The target is a DUF2442 domain-containing protein from an unclassified Brevundimonas, possibly a single domain of it.

Target sequence: MTEIRMVEARRVRALDGYRLEIVFDDDTVGVIDLTDFVGLGEVTEPLRDPAYFRRVFVEMGTPTWPNGCNIDPINAQMTMREAGTLRAVSAAV

Starting nanobody, numbered sequentially along the chain: QVQLQESGGGLVQAGGSLRLSCAASGSDVSLNILTWYRQAPGKQREWVATMSKGGITMYASSVEGRFTLSRDNAKNTVYLQMNSLKPEDTAVYYCNLPQGGKEYWGQGTQVTVSS

In silico complex, binder last:
Amino acid sequence: MTEIRMVEARRVRALDGYRLEIVFDDDTVGVIDLTDFVGLGEVTEPLRDPAYFRRVFVEMGTPTWPNGCNIDPINAQMTMREAGTLRAVSAAV
Amino acid sequence: QVQLQESGGGLVQAGGSLRLSCAASGSDVSLNILTWYRQAPGKQREWVATMSKGGITMYASSVEGRFTLSRDNAKNTVYLQMNSLKPEDTAVYYCNLPQGGKEYWGQGTQVTVSS
Repeated sequence: MTEIRMVEARRVRALDGYRLEIVFDDDTVGVIDLTDFVGLGEVTEPLRDPAYFRRVFVEMGTPTWPNGCNIDPINAQMTMREAGTLRAVSAAV
Repeated sequence: QVQLQESGGGLVQAGGSLRLSCAASGSDVSLNILTWYRQAPGKQREWVATMSKGGITMYASSVEGRFTLSRDNAKNTVYLQMNSLKPEDTAVYYCNLPQGGKEYWGQGTQVTVSS
């Protein structure tokens, strides 16, 4: 039985290799690989540039880039959970 | 041969909902990137949303929070759930799947949103 959790992104950080770390408002964190989106066409081509990729920010609980493309945080967390890569945020960083 | 078939379009009043389907044959949707585009009369084709091979979804700002991609691997189908539809969402919607150096397109499904 798959349970859908209504979560928002709290923080987002670009990592090397087209990876994105997302901290969710339920105190979980995970990393996703966005390589598949690089080079799909004009809208996603800016992501190829590391300087542009790093310009990701959270807008209304959603990881967003300046050209407006954005990642569904609920889908992202569910994917991390299914892959076993979702972790609880540690108080000691 | 990869073939894509869109369905689920129609006429709906503003604020309404539709679910589009992109059913694939000759390719596995879970192993490929699948993208929705739309094209309104007299306008250039516009990227709407993409599902990665890993299932991560990315959206254009114009549809954020209103459209949701999902995938049913058993039916080899990707869905686009469209909520809170606006007249500016009126367009022919196409799904696209790149594989083997080629891009495959469906025939398109018309979505018309009346005020």

All structures and outcomes here were computed rather than measured, with effects on binding inferred from how the predicted interfaces scored.

## Trial 1: I33A and M58P

The paired changes I33A in CDR1 and M58P in CDR2 were far inferior by the score to the starting design, which remained the reference. The binder's Ile33 had rested against target Asp36 and Leu40, while its Met58 reached a hydrophobic patch formed by target Phe37, Leu47, Trp65, Cys69 and Ile71. The variant could not be placed reliably on the target. Both changes shortened a contacting side chain, and proline also restricts the backbone, so either could have been responsible.

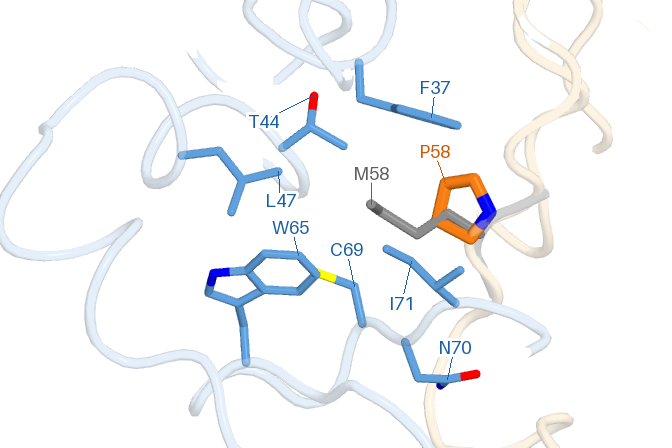
M58P is overlaid on the reference pose, with the old side chain in gray, the new one in orange, and target residues including Phe37, Trp65 and Ile71 in blue. Only one of the repeated predictions is pictured each time, with dashes for its possible hydrogen bonds; the discussion ignores those that don't recur across predictions.

## Trial 2: I56L

With I56L in CDR2, the nanobody was expected to be a much weaker binder, and the reference stood. Its Ile56 had nestled against target Ile32, Phe37 and Thr79, whereas the leucine variant had no dependable binding mode. The two residues share size and hydrophobicity but branch at different carbons, which suggests that shape mattered here.

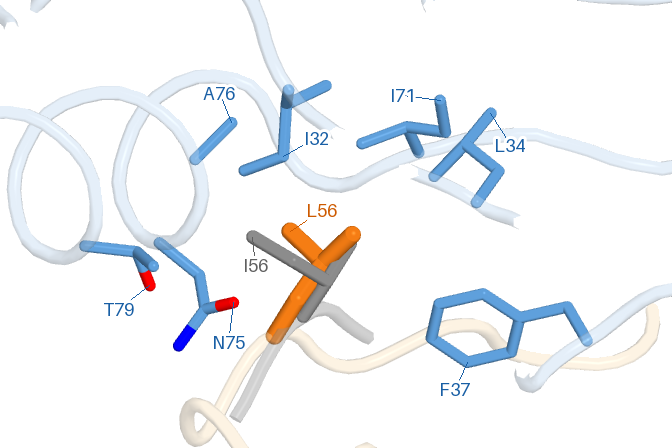
I56L is shown with target residues including Ile32, Phe37 and Thr79.

## Trial 3: Q99K

Q99K in CDR3 left the score essentially level and was not adopted. Neither glutamine nor lysine made a lasting contact with the target, so the added positive charge apparently had no partner.

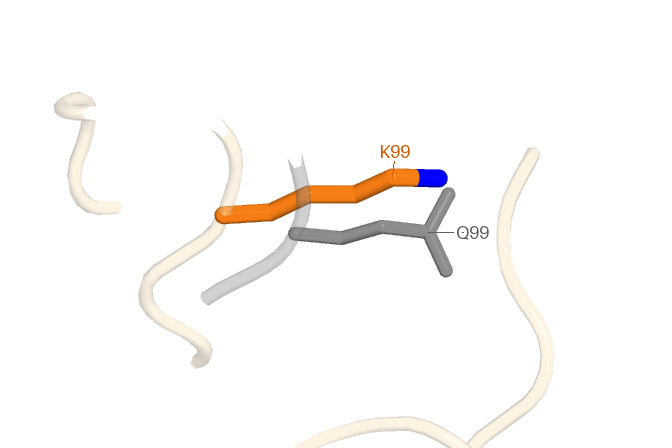
Q99K is shown with no target residue close enough to draw.

## Trial 4: G54L

The CDR2 change G54L proved far inferior by the score and was dropped. The binder's Gly54 had only grazed target Asp36 and Thr79, and with leucine the complex became uncertain. Such light contact does not explain so large an effect, though a projecting side chain may have crowded the target or disturbed the loop.

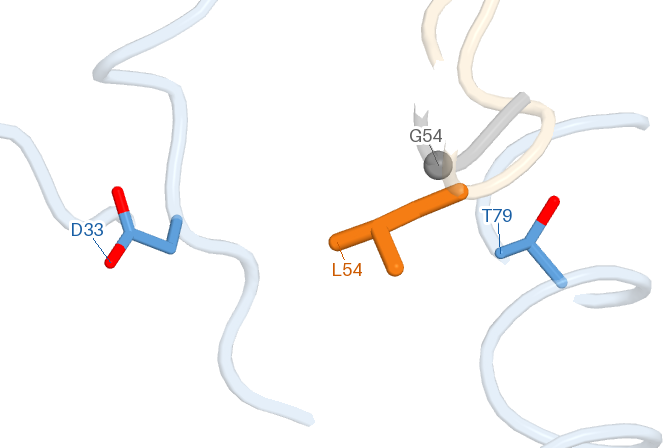
G54L is shown beside target Asp33 and Thr79.

## Trial 5: M58V

M58V, made alone in CDR2, gave what was expected to be a much weaker binder, so methionine stayed. No trustworthy placement emerged for the variant. Valine is hydrophobic but short and branched near the backbone, and it probably could not follow the long, flexible methionine in among target Phe37, Leu47, Trp65, Cys69 and Ile71.

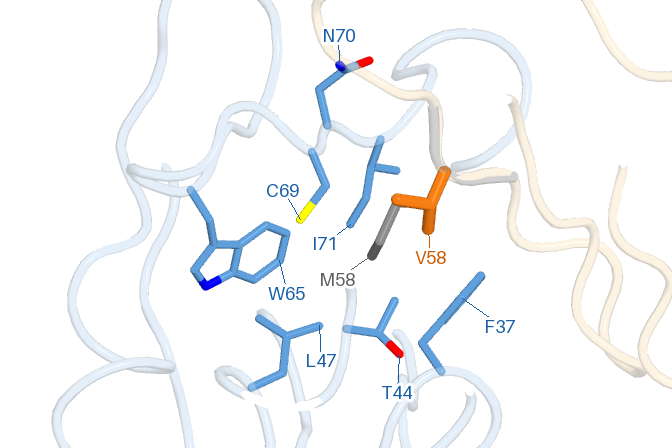
M58V is overlaid on the reference pose among target residues including Phe37, Leu47, Trp65, Cys69 and Ile71.

## Trial 6: T57W

By the score, T57W in CDR2 was far inferior, and the starting design remained the reference. The binder's Thr57 had formed a backbone-to-backbone hydrogen bond with target Asp72, and it lay against target Asn75, bonding to it through both backbone and side chain. The tryptophan variant did not settle convincingly on the target. Its large ring may have been too bulky for a position where the two backbones came so close.

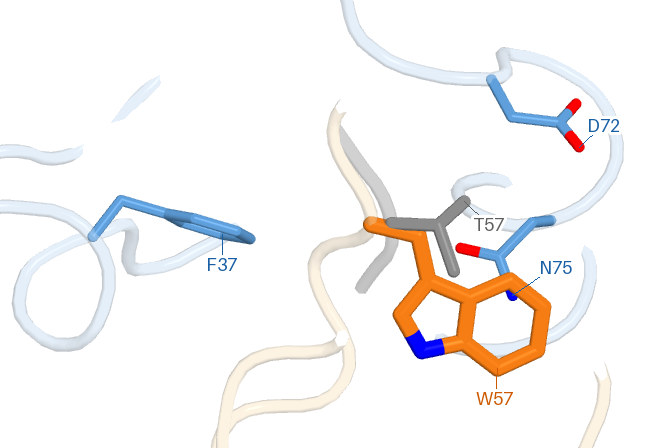
T57W is overlaid on the reference pose near target Phe37, Asp72 and Asn75.

## Trial 7: L34M

The CDR1 change L34M was expected to make a stronger binder, and this variant became the reference. Neither side chain at binder position 34 touched the target consistently, so the contacts did not explain the gain. This position usually faces into the nanobody's core, and an indirect effect on the neighboring loops was possible.

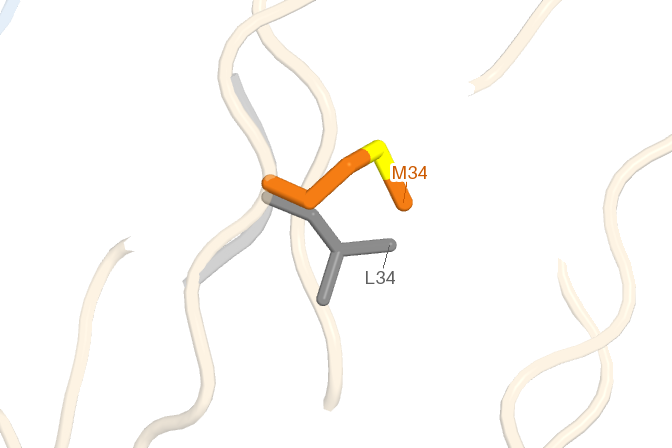
L34M is shown with no target residue within drawing range.

## Trial 8: I56L

I56L, now made on the reference carrying Met34, was far inferior by the score and was discarded. The fit of the binder's Ile56 against target Ile32, Phe37 and Thr79 again gave way to an unreliable complex. The same result on two backgrounds strengthened the inference that this site suited isoleucine's particular branching.

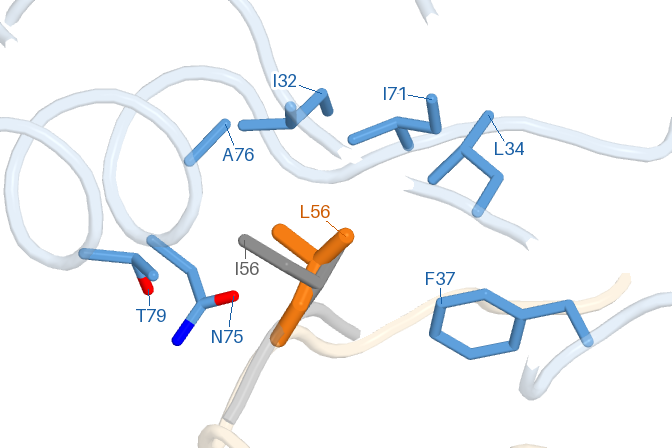
I56L is shown amid target residues including Ile32, Phe37, Ile71 and Thr79.

## Trial 9: L31K and K53R

Together, L31K in CDR1 and K53R in CDR2 were superior by the score, and both entered the reference. Binder position 31 had no persistent target contact before or after. Arg53 did what Lys53 had done, lying against target Asp36 and forming a salt bridge and a backbone hydrogen bond with it. A positive side chain suited that acidic partner, but the unchanged contacts did not account for the gain, and this trial could not assign it to either change.

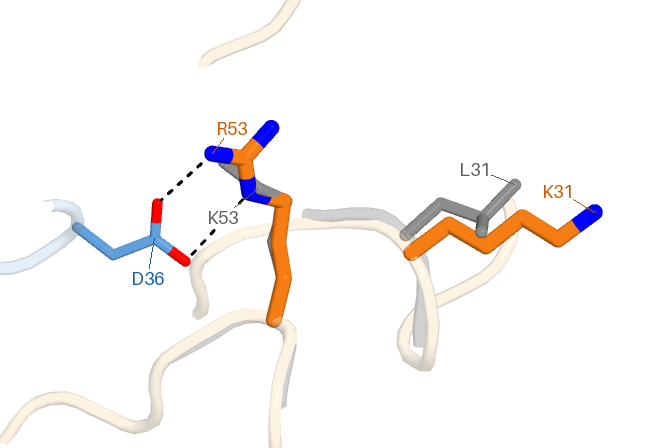
K53R and L31K are shown with target Asp36.

## Trial 10: T57V

T57V in CDR2 yielded an expected stronger binder and was carried forward. Replacing threonine's hydroxyl with a methyl removed the side-chain hydrogen bond to target Asn75. The binder's Val57 still lay against Asn75 and kept its backbone bonds to that residue and to target Asp72, while binder Tyr59 gained a hydrogen bond to Asp72. The hydroxyl was evidently dispensable. Set beside the tryptophan result, this suggested that the position needed a modest side chain that left the backbone pairing intact.

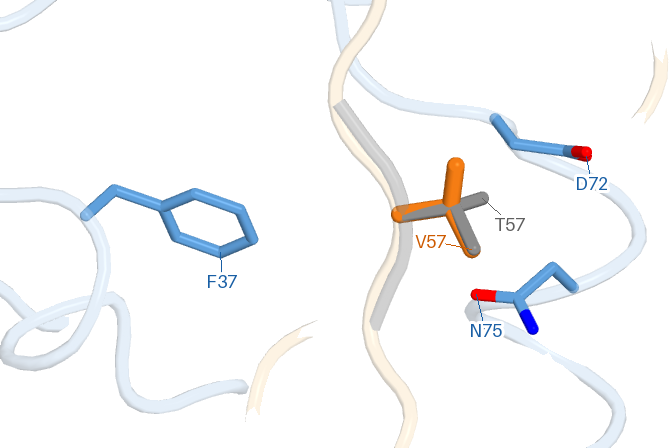
T57V is shown next to target Phe37, Asp72 and Asn75.

## Trial 11: I33T and S52P

Combining I33T in CDR1 with S52P in CDR2 gave a design far inferior by the score, and neither change was kept. The binder's Ile33 had contacted target Asp36 and Leu40, and its Ser52 had contacted target Asp36 and Phe37. The variant had no credible modelled position on the target. Threonine offered Leu40 less nonpolar surface, and proline may have distorted CDR2, but their effects could not be separated.

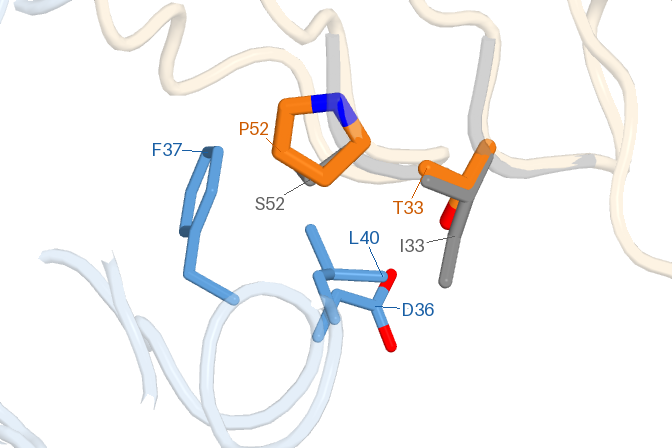
S52P and I33T are overlaid on the reference pose beside target Asp36, Phe37 and Leu40.

## Trial 12: G54P

G54P in CDR2 was about equal to the reference by the score, so glycine was retained. Like glycine, proline merely brushed target Asp36 and Thr79. Tolerance of so rigid a residue argued against a need for glycine's flexibility. The earlier leucine result more plausibly reflected a side chain that projected too far, although it came from a different background.

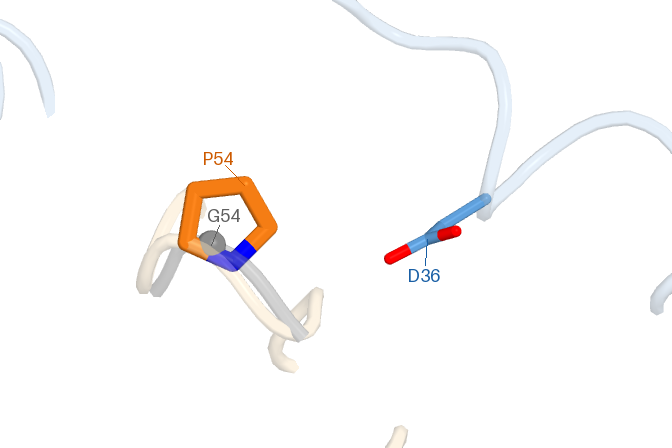
G54P is shown near target Asp36.

## Trial 13: V29I

The CDR1 change V29I was expected to bind about as well as the reference and was not taken up. Binder position 29 made no regular contact with either residue, so the extra carbon apparently added nothing to the interface.

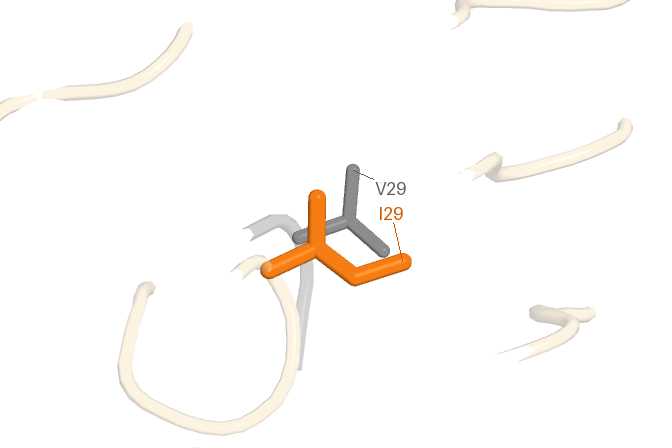
V29I is shown with no target residue near enough to include.

## Trial 14: Y59R

Y59R in CDR2 was superior by the score and became part of the reference. The binder's Arg59 preserved tyrosine's backbone hydrogen bonds to target Asn70 and its contact with target Asp72, but traded a side-chain hydrogen bond to Asp72 for one to Asn70.

The neighbors adjusted as well. Binder Thr68 gained a hydrogen bond to target Asp72, binder Val57 came against that same aspartate, and binder Glu64 came against target Thr62. Meanwhile, target Asn70 lost a contact with binder Met58 and a hydrogen bond with binder Glu64. Arginine's reach and hydrogen-bond donors probably suited this polar surface. Its charge may also have helped near Asp72, although no salt bridge was seen in this model.

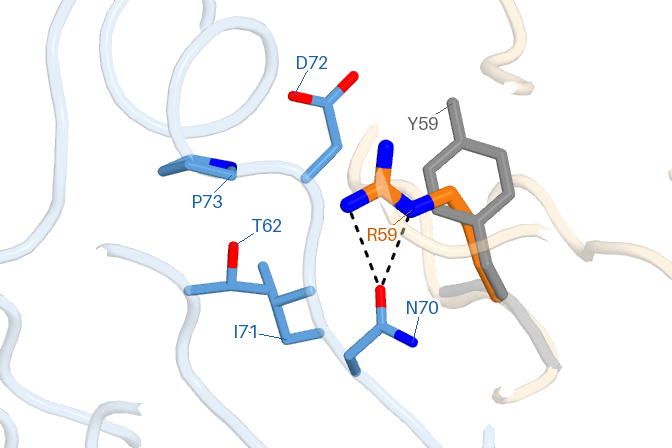
Y59R is shown with target residues including Thr62, Asn70 and Asp72.

## Trial 15: M58T

With M58T in CDR2, the design was expected to be a much weaker binder, and the reference was unchanged. Of methionine's hydrophobic partners on the target, threonine kept only Phe37, and it hydrogen-bonded instead to the backbone and side chain of target Asn70.

The nanobody also shifted. Its Ser52 and Gly54 gained hydrogen bonds to target Asp36, and its Ile56 reached target Leu34. However, its Ile33 left Asp36, and its framework Trp47 parted from target Val43 and Cys69. The new hydrogen bonds apparently could not replace the lost nonpolar contact. As with valine, a short side chain seemed unable to fill methionine's place.

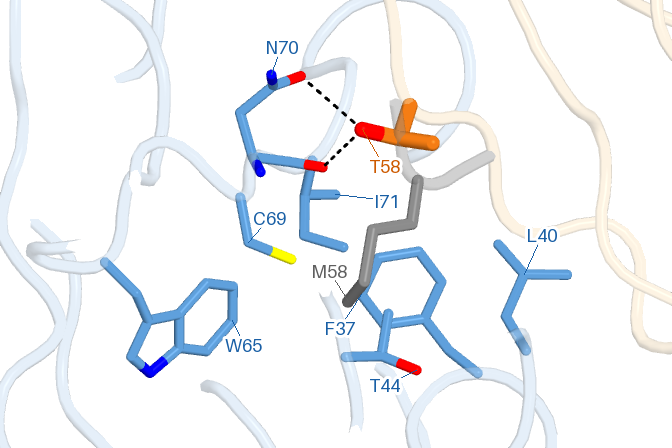
M58T is shown with target residues including Phe37, Trp65, Cys69, Asn70 and Ile71.

## Trial 16: R59H

R59H in CDR2 was inferior by the score, so arginine stayed. The binder's His59 kept the backbone bonds to target Asn70 and still touched target Asp72. The side-chain bond to Asn70 disappeared, as did the bond from binder Thr68 to Asp72. Tyrosine had lacked both too, supporting the inference that the longer, positively charged arginine sustained this network better than either ring.

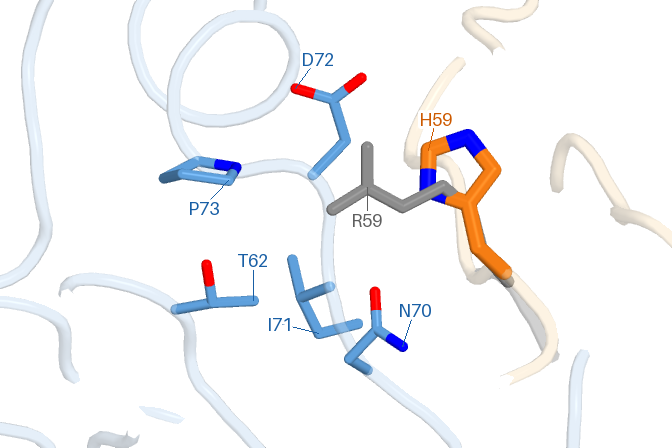
R59H is shown with target residues including Asn70 and Asp72.

## Trial 17: R53K

The CDR2 reversion R53K made no appreciable difference by the score, and the reference kept arginine. Lysine reproduced the close contact, salt bridge and backbone hydrogen bond with target Asp36, so either basic residue appeared to serve. This hinted that L31K had contributed to the gain in trial 9, though that change was never tested alone.

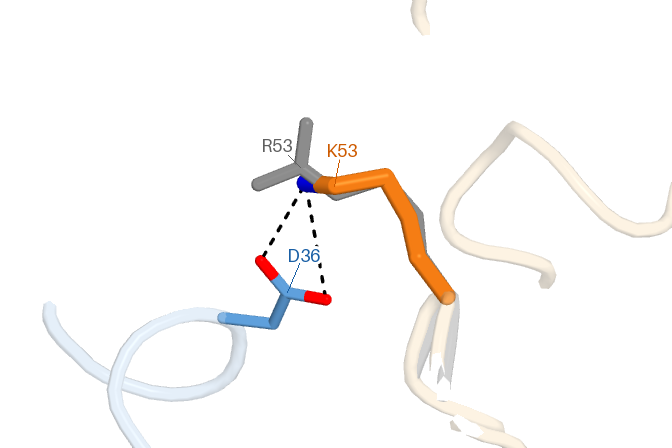
R53K is shown beside target Asp36.

## Trial 18: V57I

V57I in CDR2 was expected to be a comparable binder and was not adopted. The binder's Ile57 matched valine's backbone bonds and side-chain contacts with target Asp72 and Asn75. Binder Arg59 gained a salt bridge to Asp72, without a clear benefit overall. Position 57 seemed to have room for one more carbon, though not for tryptophan's ring.

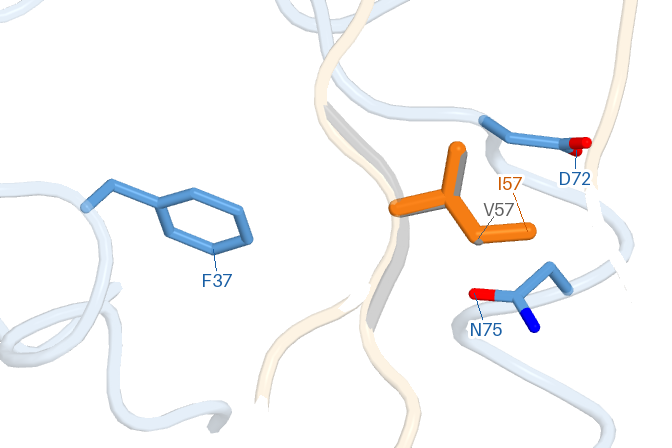
V57I is shown near target Phe37, Asp72 and Asn75.

## The best design and what the target favors

The best design was the reference reached in trial 14, carrying L31K, L34M, K53R, T57V and Y59R. It was far superior to the start by the score, and its interface was predicted with confidence.

Final sequence: QVQLQESGGGLVQAGGSLRLSCAASGSDVSKNIMTWYRQAPGKQREWVATMSRGGIVMRASSVEGRFTLSRDNAKNTVYLQMNSLKPEDTAVYYCNLPQGGKEYWGQGTQVTVSS

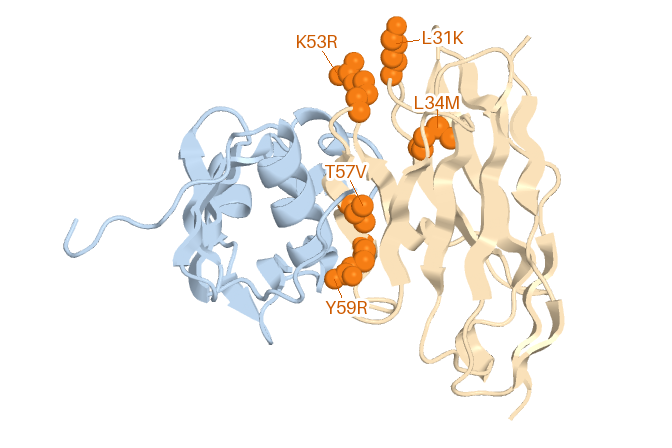
The whole final complex is shown with the target in pale blue, the binder in pale orange, and the side chains that differ from the start as orange spheres.

The predictions favored an interface carried mainly by CDR2 and centered on two hydrophobic binder residues. Position 58 called for methionine's reach among target Phe37, Leu47, Trp65, Cys69 and Ile71. Position 56 called for isoleucine's shape against target Ile32, Phe37, Ile71, Ala76 and Thr79. Binder Ile33, Thr50 and Ser52 covered the region of target Asp36, Phe37 and Leu40, and binder Trp47 met target Val43, Thr44 and Cys69, although none of these four was varied alone.

Around that center, the favored designs kept backbone hydrogen bonds from binder positions 55, 57 and 59 to target Asn75, Asp72 and Asn70. The preferred binder side chains were valine or isoleucine at 57, arginine at 59, and lysine or arginine at 53 facing target Asp36, with glycine or proline tolerated at 54. Met34 and, less certainly, Lys31 were favored without direct contacts. The predictions weighed against short side chains at 58, leucine at 54 or 56, tryptophan at 57, histidine at 59, and the pairs I33A with M58P and I33T with S52P.